# Mutating a nanobody against a RidA family protein

The target is a RidA family protein from Eubacteriales.

Target sequence: MKHTYYKSTTSSSPLSAAVKAGETLYLSGQLGISPETGKIVSHDAGEQTVQVLKNMEDVLTQAGYSFEDVVKTMIFVADRGDMPAVNNAYSSVWGEDKPARSAVQVVFPNPAVKVEIEAIAVKQTAD

Starting nanobody, numbered sequentially along the chain: EVQLVESGGGLVQAGGSLRLSCVASGITVSGRTLAWYRQPPGNERDWVATIARLGTYYADSVKGRFTVSRDNAKNTLYLQMNSLEPEDTATYYCWDLKEAIWGQGTLVTVSS

The two are predicted to dock like this:
């Protein structure tokens, strides 16, 4: 079976917003970019994280997934001091069962970027 | 049993407005990921709009003209369609992501 490729609406880089291979969805990292303006929404990492999560939800739902299907995330932050604000926003989309996660401090090509999150989602099978 | 029942379709002139409803039973609409799709005559179903936990999301072709919303007290999903164009002519379906359930559809015809 061929993979399904979901186009990015916020990036002109050579990437798909997500790729579905079987029941697994691989999401590209999302930035805190407003789809309305094409710009980073705020200098605040927490506010950027809220927009990152909205951008992830947009892609997930187009592919037929939700945050409940996310099994793995990777968080990239510009400044480790922002992790409390990032965690506060990030934790709001999970219940008791949270996905596996790594979080690392990086240098972003665009210095306005404070946070980027990528994810892997797997469709749960009905019994 | 989960059921989704669309209504509110009809004939409308270009530039007009219409509000579609999708009444849910067997699920609650609050906090749930629900979507509108449309199937133009002779074509595949196209995604229109989604309301999910964090926000609402729209296909480029309807942004600024359509608004998806829900009324939790009535357990109903709405699609407000403004500035309708002939290319909006389609059967509109609501869809529940979690159960992968479609409604039966409601026809919208936009005349010039």
């Amino acid at each position: 079976m061929k993979h399904t490729y979901y186009k990015s609406t916020t990036s002109s880089s050579p990437l798909s917003a997500a790729v579905k291979a079987g029941e697994t969805l691989y999401l590209s990292g999302q930035l805190g970019i407003s789809p309305e303006t094409g710009k980073i929404v705020s200098h605040d990492a927490g506010e950027q994280t809220v927009q990152v999560l909205k951008n992830m939800e947009d892609v997930l739902t187009q592919a037929g997934y939700s945050f409940e299907d996310v099994v793995k995330t990777m968080i990239f932050v510009a400044d480790r001091g922002d992790m409390p604000a990032v965690n506060n926003a990030y934790s709001s989309v999970w219940g008791e069962d949270k996905p596996a996660r790594s979080a690392v401090q990086v240098v972003f090509p665009n210095p306005a970027v404070k946070v980027e999150i990528e994810a892997i989602a797997v469709k749960q099978t009905a019994d | 049993e989960v059921q989704l029942v669309e209504s509110g379709g009809g004939l409308v002139q270009a530039g007009g407005s219409l509000r579609l409803s999708c009444v849910a039973s067997g699920i609650t609409v609050s906090g749930r990921t629900l979507a509108w799709y449309r199937q133009p005559p002779g074509n595949e179903r196209d995604w229109v709009a989604t309301i999910a936990r964090l926000g609402t999301y729209y296909a480029d072709s309807v942004k600024g003209r359509f608004t998806v919303s829900r009324d939790n007290a009535k357990n109903t999903l709405y699609l407000q369609m403004n500035s309708l164009e002939p290319e909006d002519t389609a059967t509109y379906y609501c869809w529940d992501l979690k159960e992968a359930i479609w409604g039966q559809g409601t026809l919208v015809t936009v005349s010039s």

All structures and effects on binding described here come from computation, not from measurement.

## 1. What does valine in place of Thr50 do?

This CDR2 mutation is disfavored by the calculation. The binder's Thr50 rests against target Thr61, while the mutant has no reliably modelled placement. Valine is similar in shape but lacks the hydroxyl, which may matter in these surroundings. The starting design stays.

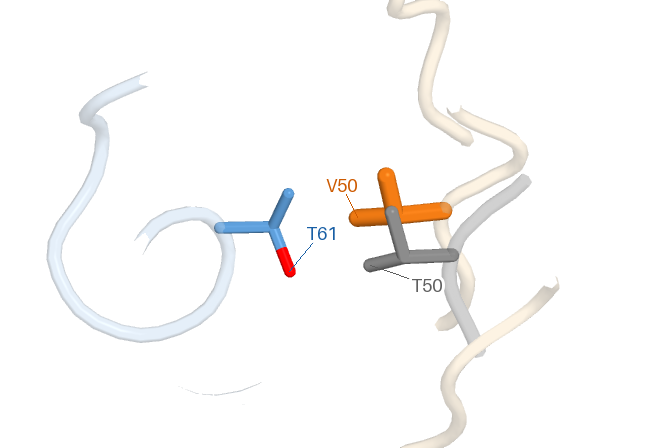
Valine in place of Thr50 near target Thr61, with the old side chain gray, the new one orange and the target blue. In every panel, a dashed line is a polar contact in that particular model; some don't hold up in repeat predictions, and the text doesn't count them.

## 2. What about phenylalanine in place of Arg53 and valine in place of Leu54?

The predicted loss is large. In CDR2, both original residues hydrogen-bond to target Glu57 through their backbones. Arg53 also bonds to the backbone of target Ser92 and Val93, and Leu54 lies against target Leu53, Lys54, Glu57, Phe67 and Val93. The mutant cannot be placed with confidence, and neither mutation can be singled out.

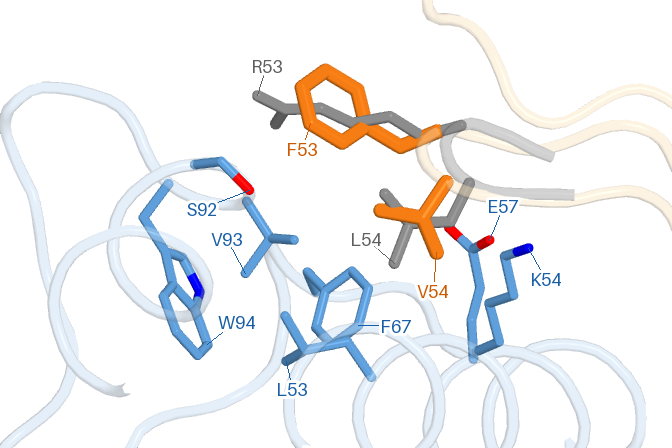
The mutations at 53 and 54 near target Glu57, Ser92 and Val93.

## 3. How does phenylalanine in place of Leu97 fare?

It is predicted to boost binding. In CDR3, leucine touches target Gly64 and Tyr65, and the ring extends this to Ser66 and Glu68, probably covering the loop more fully. The binder's Arg53 gains a salt bridge to target Glu68 but loses its bond to Ser92. This mutant becomes the best design so far.

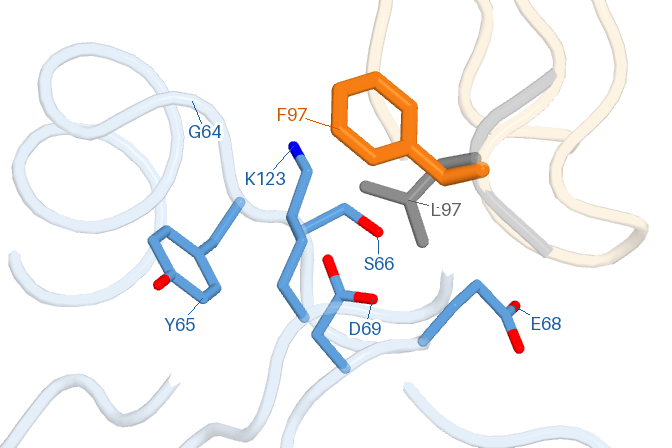
Phenylalanine in place of Leu97 by target Gly64 to Ser66, with the old binder overlaid on the new pose.

## 4. What happens with tryptophan in place of Phe97?

The calculation strongly disfavors it. Tryptophan touches the same target residues as phenylalanine, while the binder's Ala100 loses contact with target Gln124. The double ring may be too bulky, though the contacts hardly explain so large a drop.

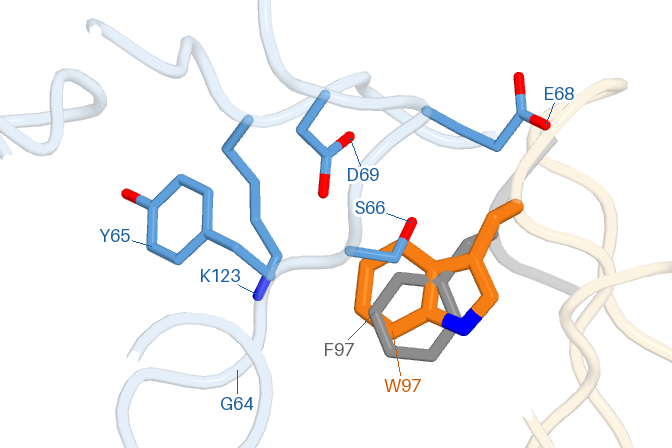
Tryptophan in place of Phe97 by target Gly64 to Ser66 and Glu68.

## 5. And with serine in place of Phe97?

Affinity is expected to fall sharply. Serine hydrogen-bonds to target Ser66 but gives up the ring's packing, and the binder's Ala100 parts from target Gln124 and Thr125. A polar contact seems a poor substitute for covering the loop, so Phe97 stays.

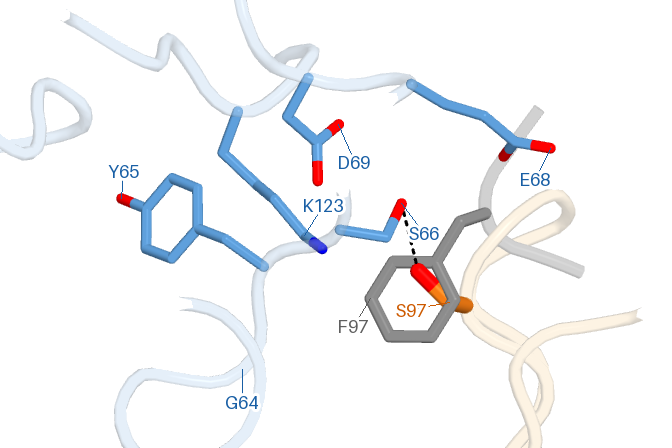
Serine in place of Phe97 near target Ser66.

## 6. What follows from asparagine in place of both Ala52 and Lys98?

The result is a large predicted loss, with no dependable model of the complex. Ala52 in CDR2 sits against target Glu57, and Lys98 in CDR3 against target Glu68. Crowding at 52 or losing a positive charge beside a glutamate could each contribute.

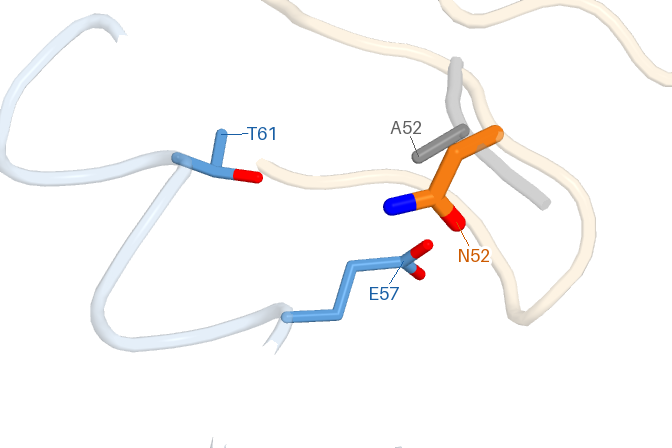
Asparagine in place of Ala52 near target Glu57 and Thr61, overlaid on the earlier pose.

## 7. What does glycine in place of Ala100 do?

It is predicted to diminish binding. This CDR3 alanine touches target Gln124 and Thr125, whereas glycine makes no lasting contact. The binder's Arg53 also loses its salt bridge. Removing the methyl group probably costs packing and loosens the loop.

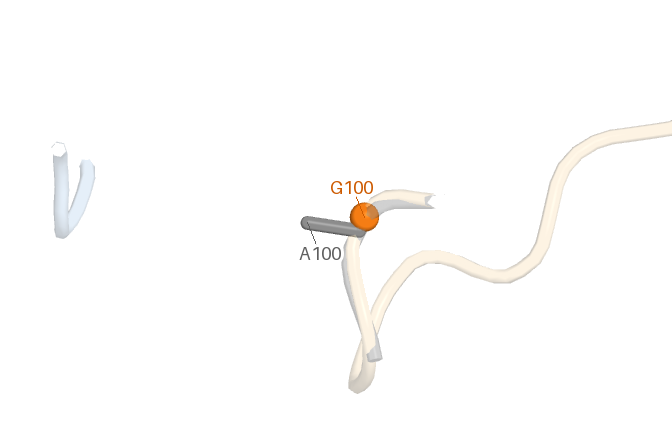
Glycine in place of Ala100, with the old binder overlaid on the new pose and no target residue near enough to draw.

## 8. How does isoleucine in place of Gly55 fare?

It is heavily disfavored by the calculation, which finds no convincing placement. The backbone of Gly55, in CDR2, hydrogen-bonds to target Glu57. A bulky, branched side chain may obstruct that close approach.

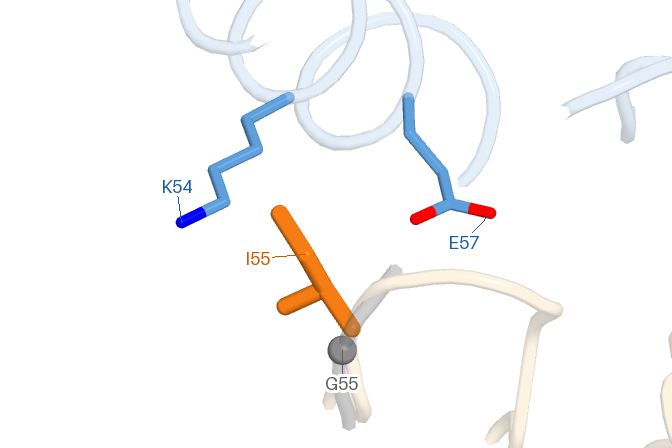
Isoleucine in place of Gly55 near target Lys54 and Glu57.

## 9. What about isoleucine in place of Val29, serine in place of Gly55 and asparagine in place of Tyr57?

Together they are expected to reduce affinity greatly. Val29 in CDR1 has no stable target contact. In CDR2, Gly55 and Tyr57 both bond to target Glu57, and the tyrosine also covers Asp58 and Thr61. With no trustworthy model of the mutant, the cause cannot be assigned.

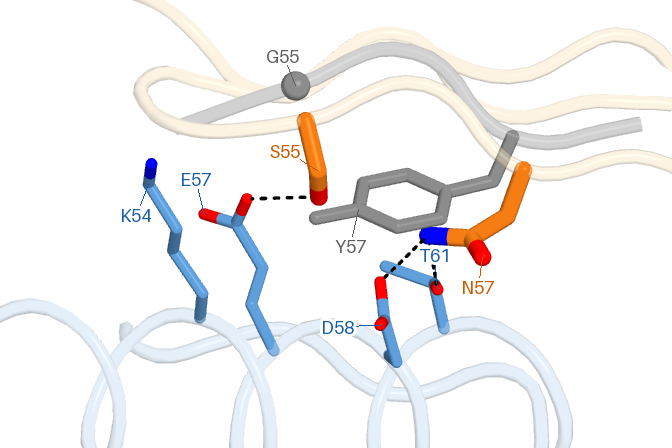
The mutations at 55 and 57 near target Glu57, Asp58 and Thr61.

## 10. What happens with asparagine in place of Phe97?

This is a predicted loss. Asparagine hydrogen-bonds to target Ser66, Asp69 and Lys123, but of the ring's packing keeps only Tyr65. Polar groups must shed water to form such bonds, which may be why they fail to repay the lost coverage.

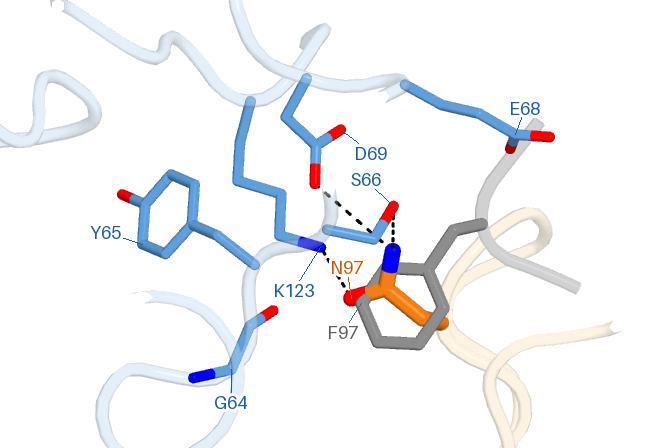
Asparagine in place of Phe97 near target Ser66, Asp69 and Lys123.

## 11. And with glutamine in place of Ala100?

The calculation disfavors it. Glutamine trades alanine's packing on target Gln124 and Thr125 for a hydrogen bond to the Gln124 backbone, and the binder's Phe97 leaves target Glu68. Nonpolar contact may suit this spot better.

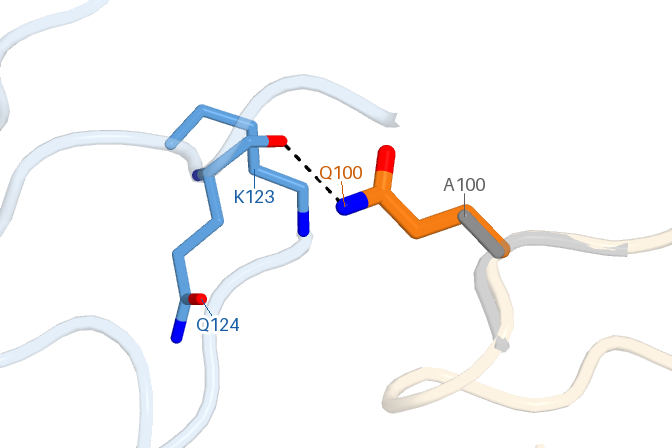
Glutamine in place of Ala100 near target Lys123 and Gln124, with the old binder overlaid on the new pose.

## 12. What does tyrosine in place of Phe97 do?

Predicted binding is essentially unchanged. Tyrosine still covers target Gly64 and Tyr65 and now touches Thr61, bonding to its backbone, but leaves Ser66 and Glu68. The gains and losses appear to cancel, and Phe97 is kept.

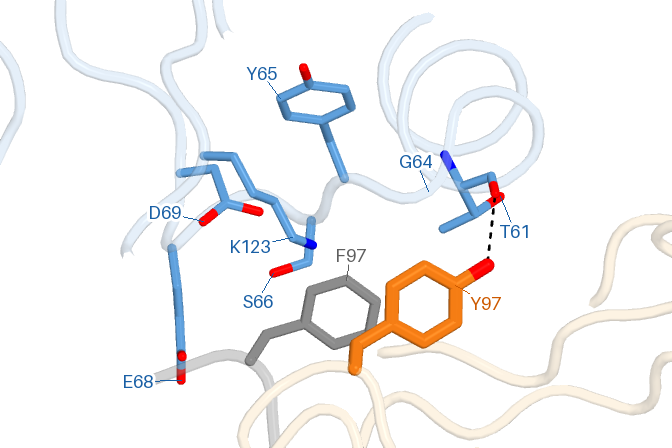
Tyrosine in place of Phe97 near target Thr61, Gly64 and Tyr65.

## 13. How does aspartate in place of Thr50 fare?

It is predicted to diminish binding severely, and no reliable placement emerges. Threonine sits against target Thr61, where burying a negative charge would probably be costly, especially with target Glu57 and Asp58 on the same helix.

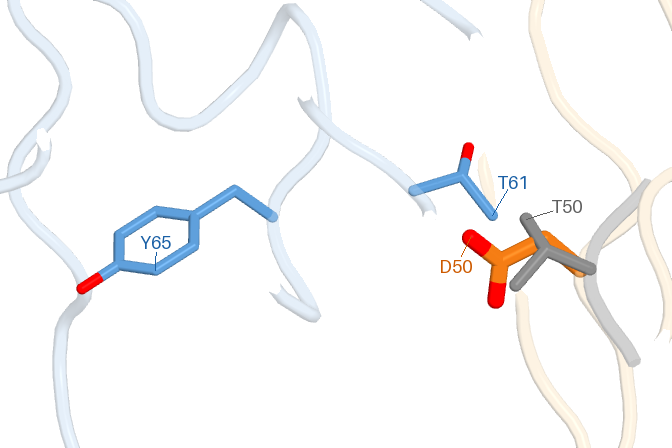
Aspartate in place of Thr50 near target Thr61 and Tyr65.

## 14. What about lysine in place of Ala52, leucine in place of Phe97 and arginine in place of Ala100?

The combination brings a large predicted loss and no credible model of the complex. Long, charged side chains replace alanines that touch target Glu57, Gln124 and Thr125, and may not fit. Leucine also undoes the earlier improvement at 97, but the shares cannot be separated.

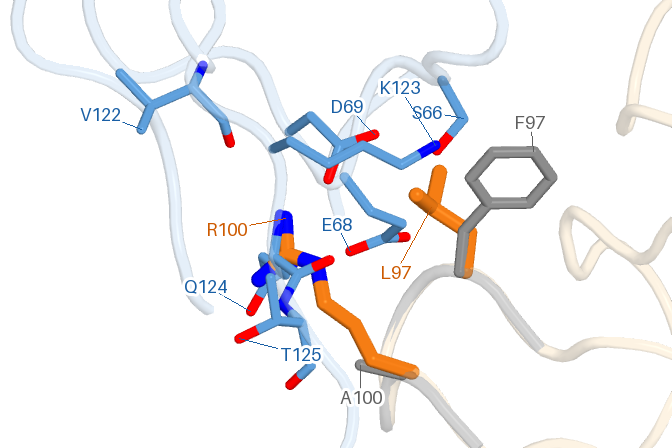
The mutations at 97 and 100 near target Ser66, Glu68 and Gln124, overlaid on the earlier pose.

## 15. What happens with phenylalanine in place of Leu54?

It is expected to enhance affinity. Like leucine, this CDR2 ring touches target Leu53, Lys54, Glu57 and Val93, and the backbone bond to Glu57 survives. The binder's Arg53 regains its bond to target Ser92 but loses those to Glu68 and Val93. The contacts do not clearly explain the gain, though a larger side chain may fill the space better. This is now the best design so far.

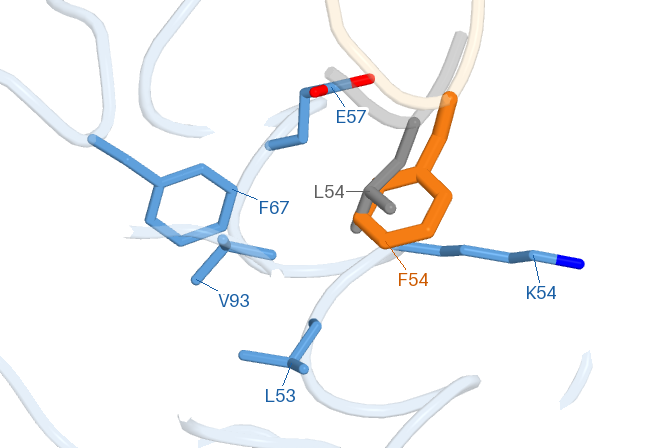
Phenylalanine in place of Leu54 by target Leu53, Lys54, Glu57 and Val93.

## 16. What follows from serine in place of Gly55 and leucine in place of Ala100?

The pair is favored by the calculation. Serine preserves the backbone bond to target Glu57, and leucine settles against target Gln124 and Thr125, which alanine only grazes in the preceding design. The binder's Tyr57 adds a bond to target Asp58. Fuller packing may help, but neither mutation is tested alone. Both are carried forward.

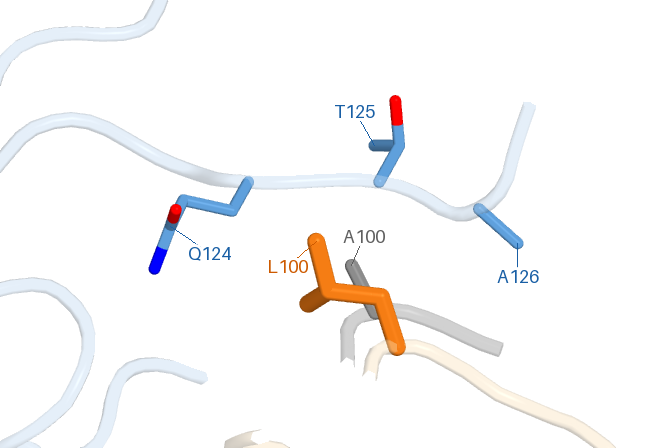
Leucine in place of Ala100 by target Gln124, Thr125 and Ala126.

## 17. What about isoleucine in place of Val29, glycine in place of Ala52 and asparagine in place of Tyr57?

This set is predicted to diminish binding. Position 29 still has no lasting target contact, and glycine only brushes target Glu57, where alanine packs. Asparagine gives up tyrosine's hold on Glu57, bonding instead to target Asp58 and Thr61 and touching Gln62. Reduced packing on Glu57 could contribute, but the contacts leave the cause open.

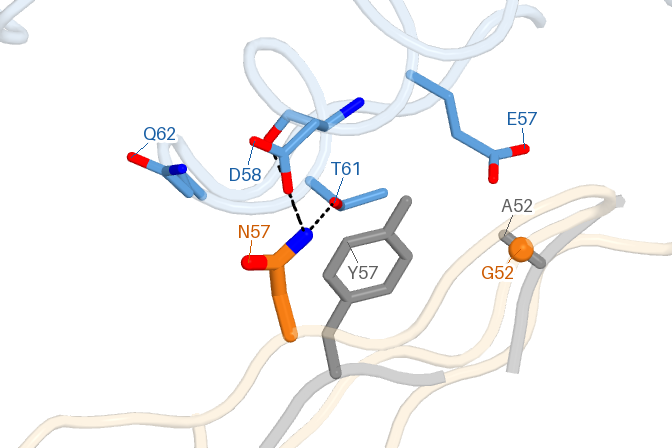
The mutations at 52 and 57 near target Glu57, Asp58, Thr61 and Gln62.

## 18. And valine in place of Thr50, glycine in place of Ala52 and asparagine in place of Tyr57?

This is a predicted gain, and the mutant becomes the best design so far. Gly52 and Asn57 make the same contacts as in the previous mutant, while valine reaches target Gly64 as well as Thr61. In the binder's framework, Tyr37 gains a bond to target Lys123, and Trp47 gains contact with target Gln62 and Ala63. The binder's Arg53 and Phe54 both leave target Val93.

Valine alone is disfavored in the starting design, so its effect appears to depend on its surroundings. Smaller neighbors may let the binder settle differently. The comparison with the previous mutant does not isolate valine, since position 29 also differs.

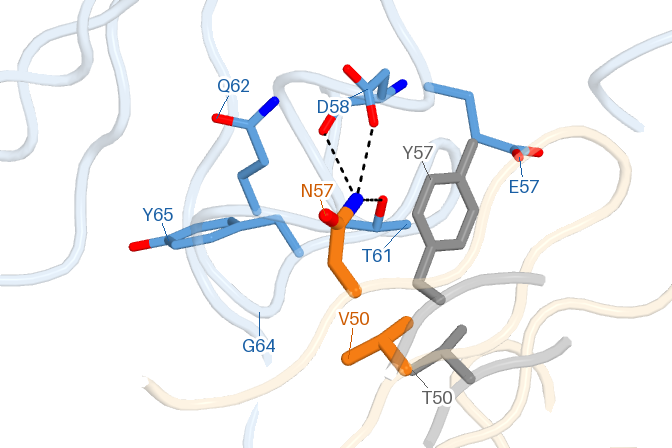
The mutations at 50 and 57 near target Asp58, Thr61, Gln62 and Gly64.

## 19. What happens with aspartate in place of both Asn57 and Lys98?

The calculation strongly disfavors the pair and cannot place the mutant reliably. Asn57 bonds to target Asp58 and Thr61, and Lys98 lies against target Glu68. Each mutation puts a negative charge beside an acidic residue, so repulsion at either site is plausible.

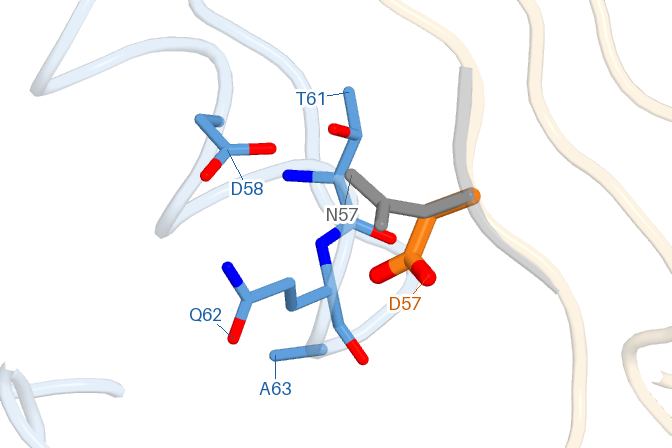
Aspartate in place of Asn57 near target Asp58 and Thr61, overlaid on the earlier pose.

## What does this target want from a binder?

The best design overall is mutant 18, which carries Val50, Gly52, Phe54, Ser55, Asn57, Phe97 and Leu100. Its interface is modelled with confidence, and it is predicted to bind far better than the start.

Final sequence: EVQLVESGGGLVQAGGSLRLSCVASGITVSGRTLAWYRQPPGNERDWVAVIGRFSTNYADSVKGRFTVSRDNAKNTLYLQMNSLEPEDTATYYCWDFKELIWGQGTLVTVSS

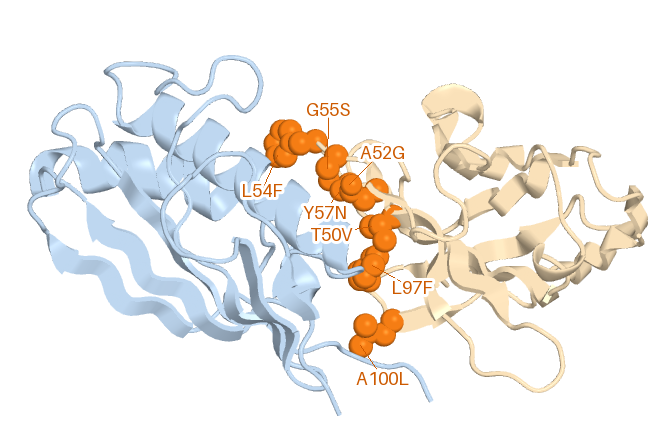
The final complex, with the target pale blue, the binder pale orange and side chains that differ from the start as orange spheres.

Along the target helix from Lys54 to Ala63, the predictions favor a CDR2 whose backbone at 53 to 55 bonds to target Glu57. They favor phenylalanine at binder position 54 and a small residue at 55, with Arg53 reaching the backbone of target Ser92. Nonpolar Val50, tiny Gly52 and hydrogen-bonding Asn57 are favored as a set.

Over the target loop from Gly64 to Ser66, the predictions favor a single aromatic ring at binder position 97, either phenylalanine or tyrosine. Beside target Gln124, they lean toward nonpolar packing from position 100, with leucine supported only alongside Ser55. The binder's Thr33, Tyr37, Trp47, Trp95 and Lys98 complete the modelled interface.

The calculations argue against aspartate at 50, isoleucine at 55, tryptophan or small polar residues at 97, and glycine or glutamine at 100. They also suggest avoiding new negative charges facing target Asp58 and Glu68, and checking mutations in combination, since one disfavored alone can belong to a favored set.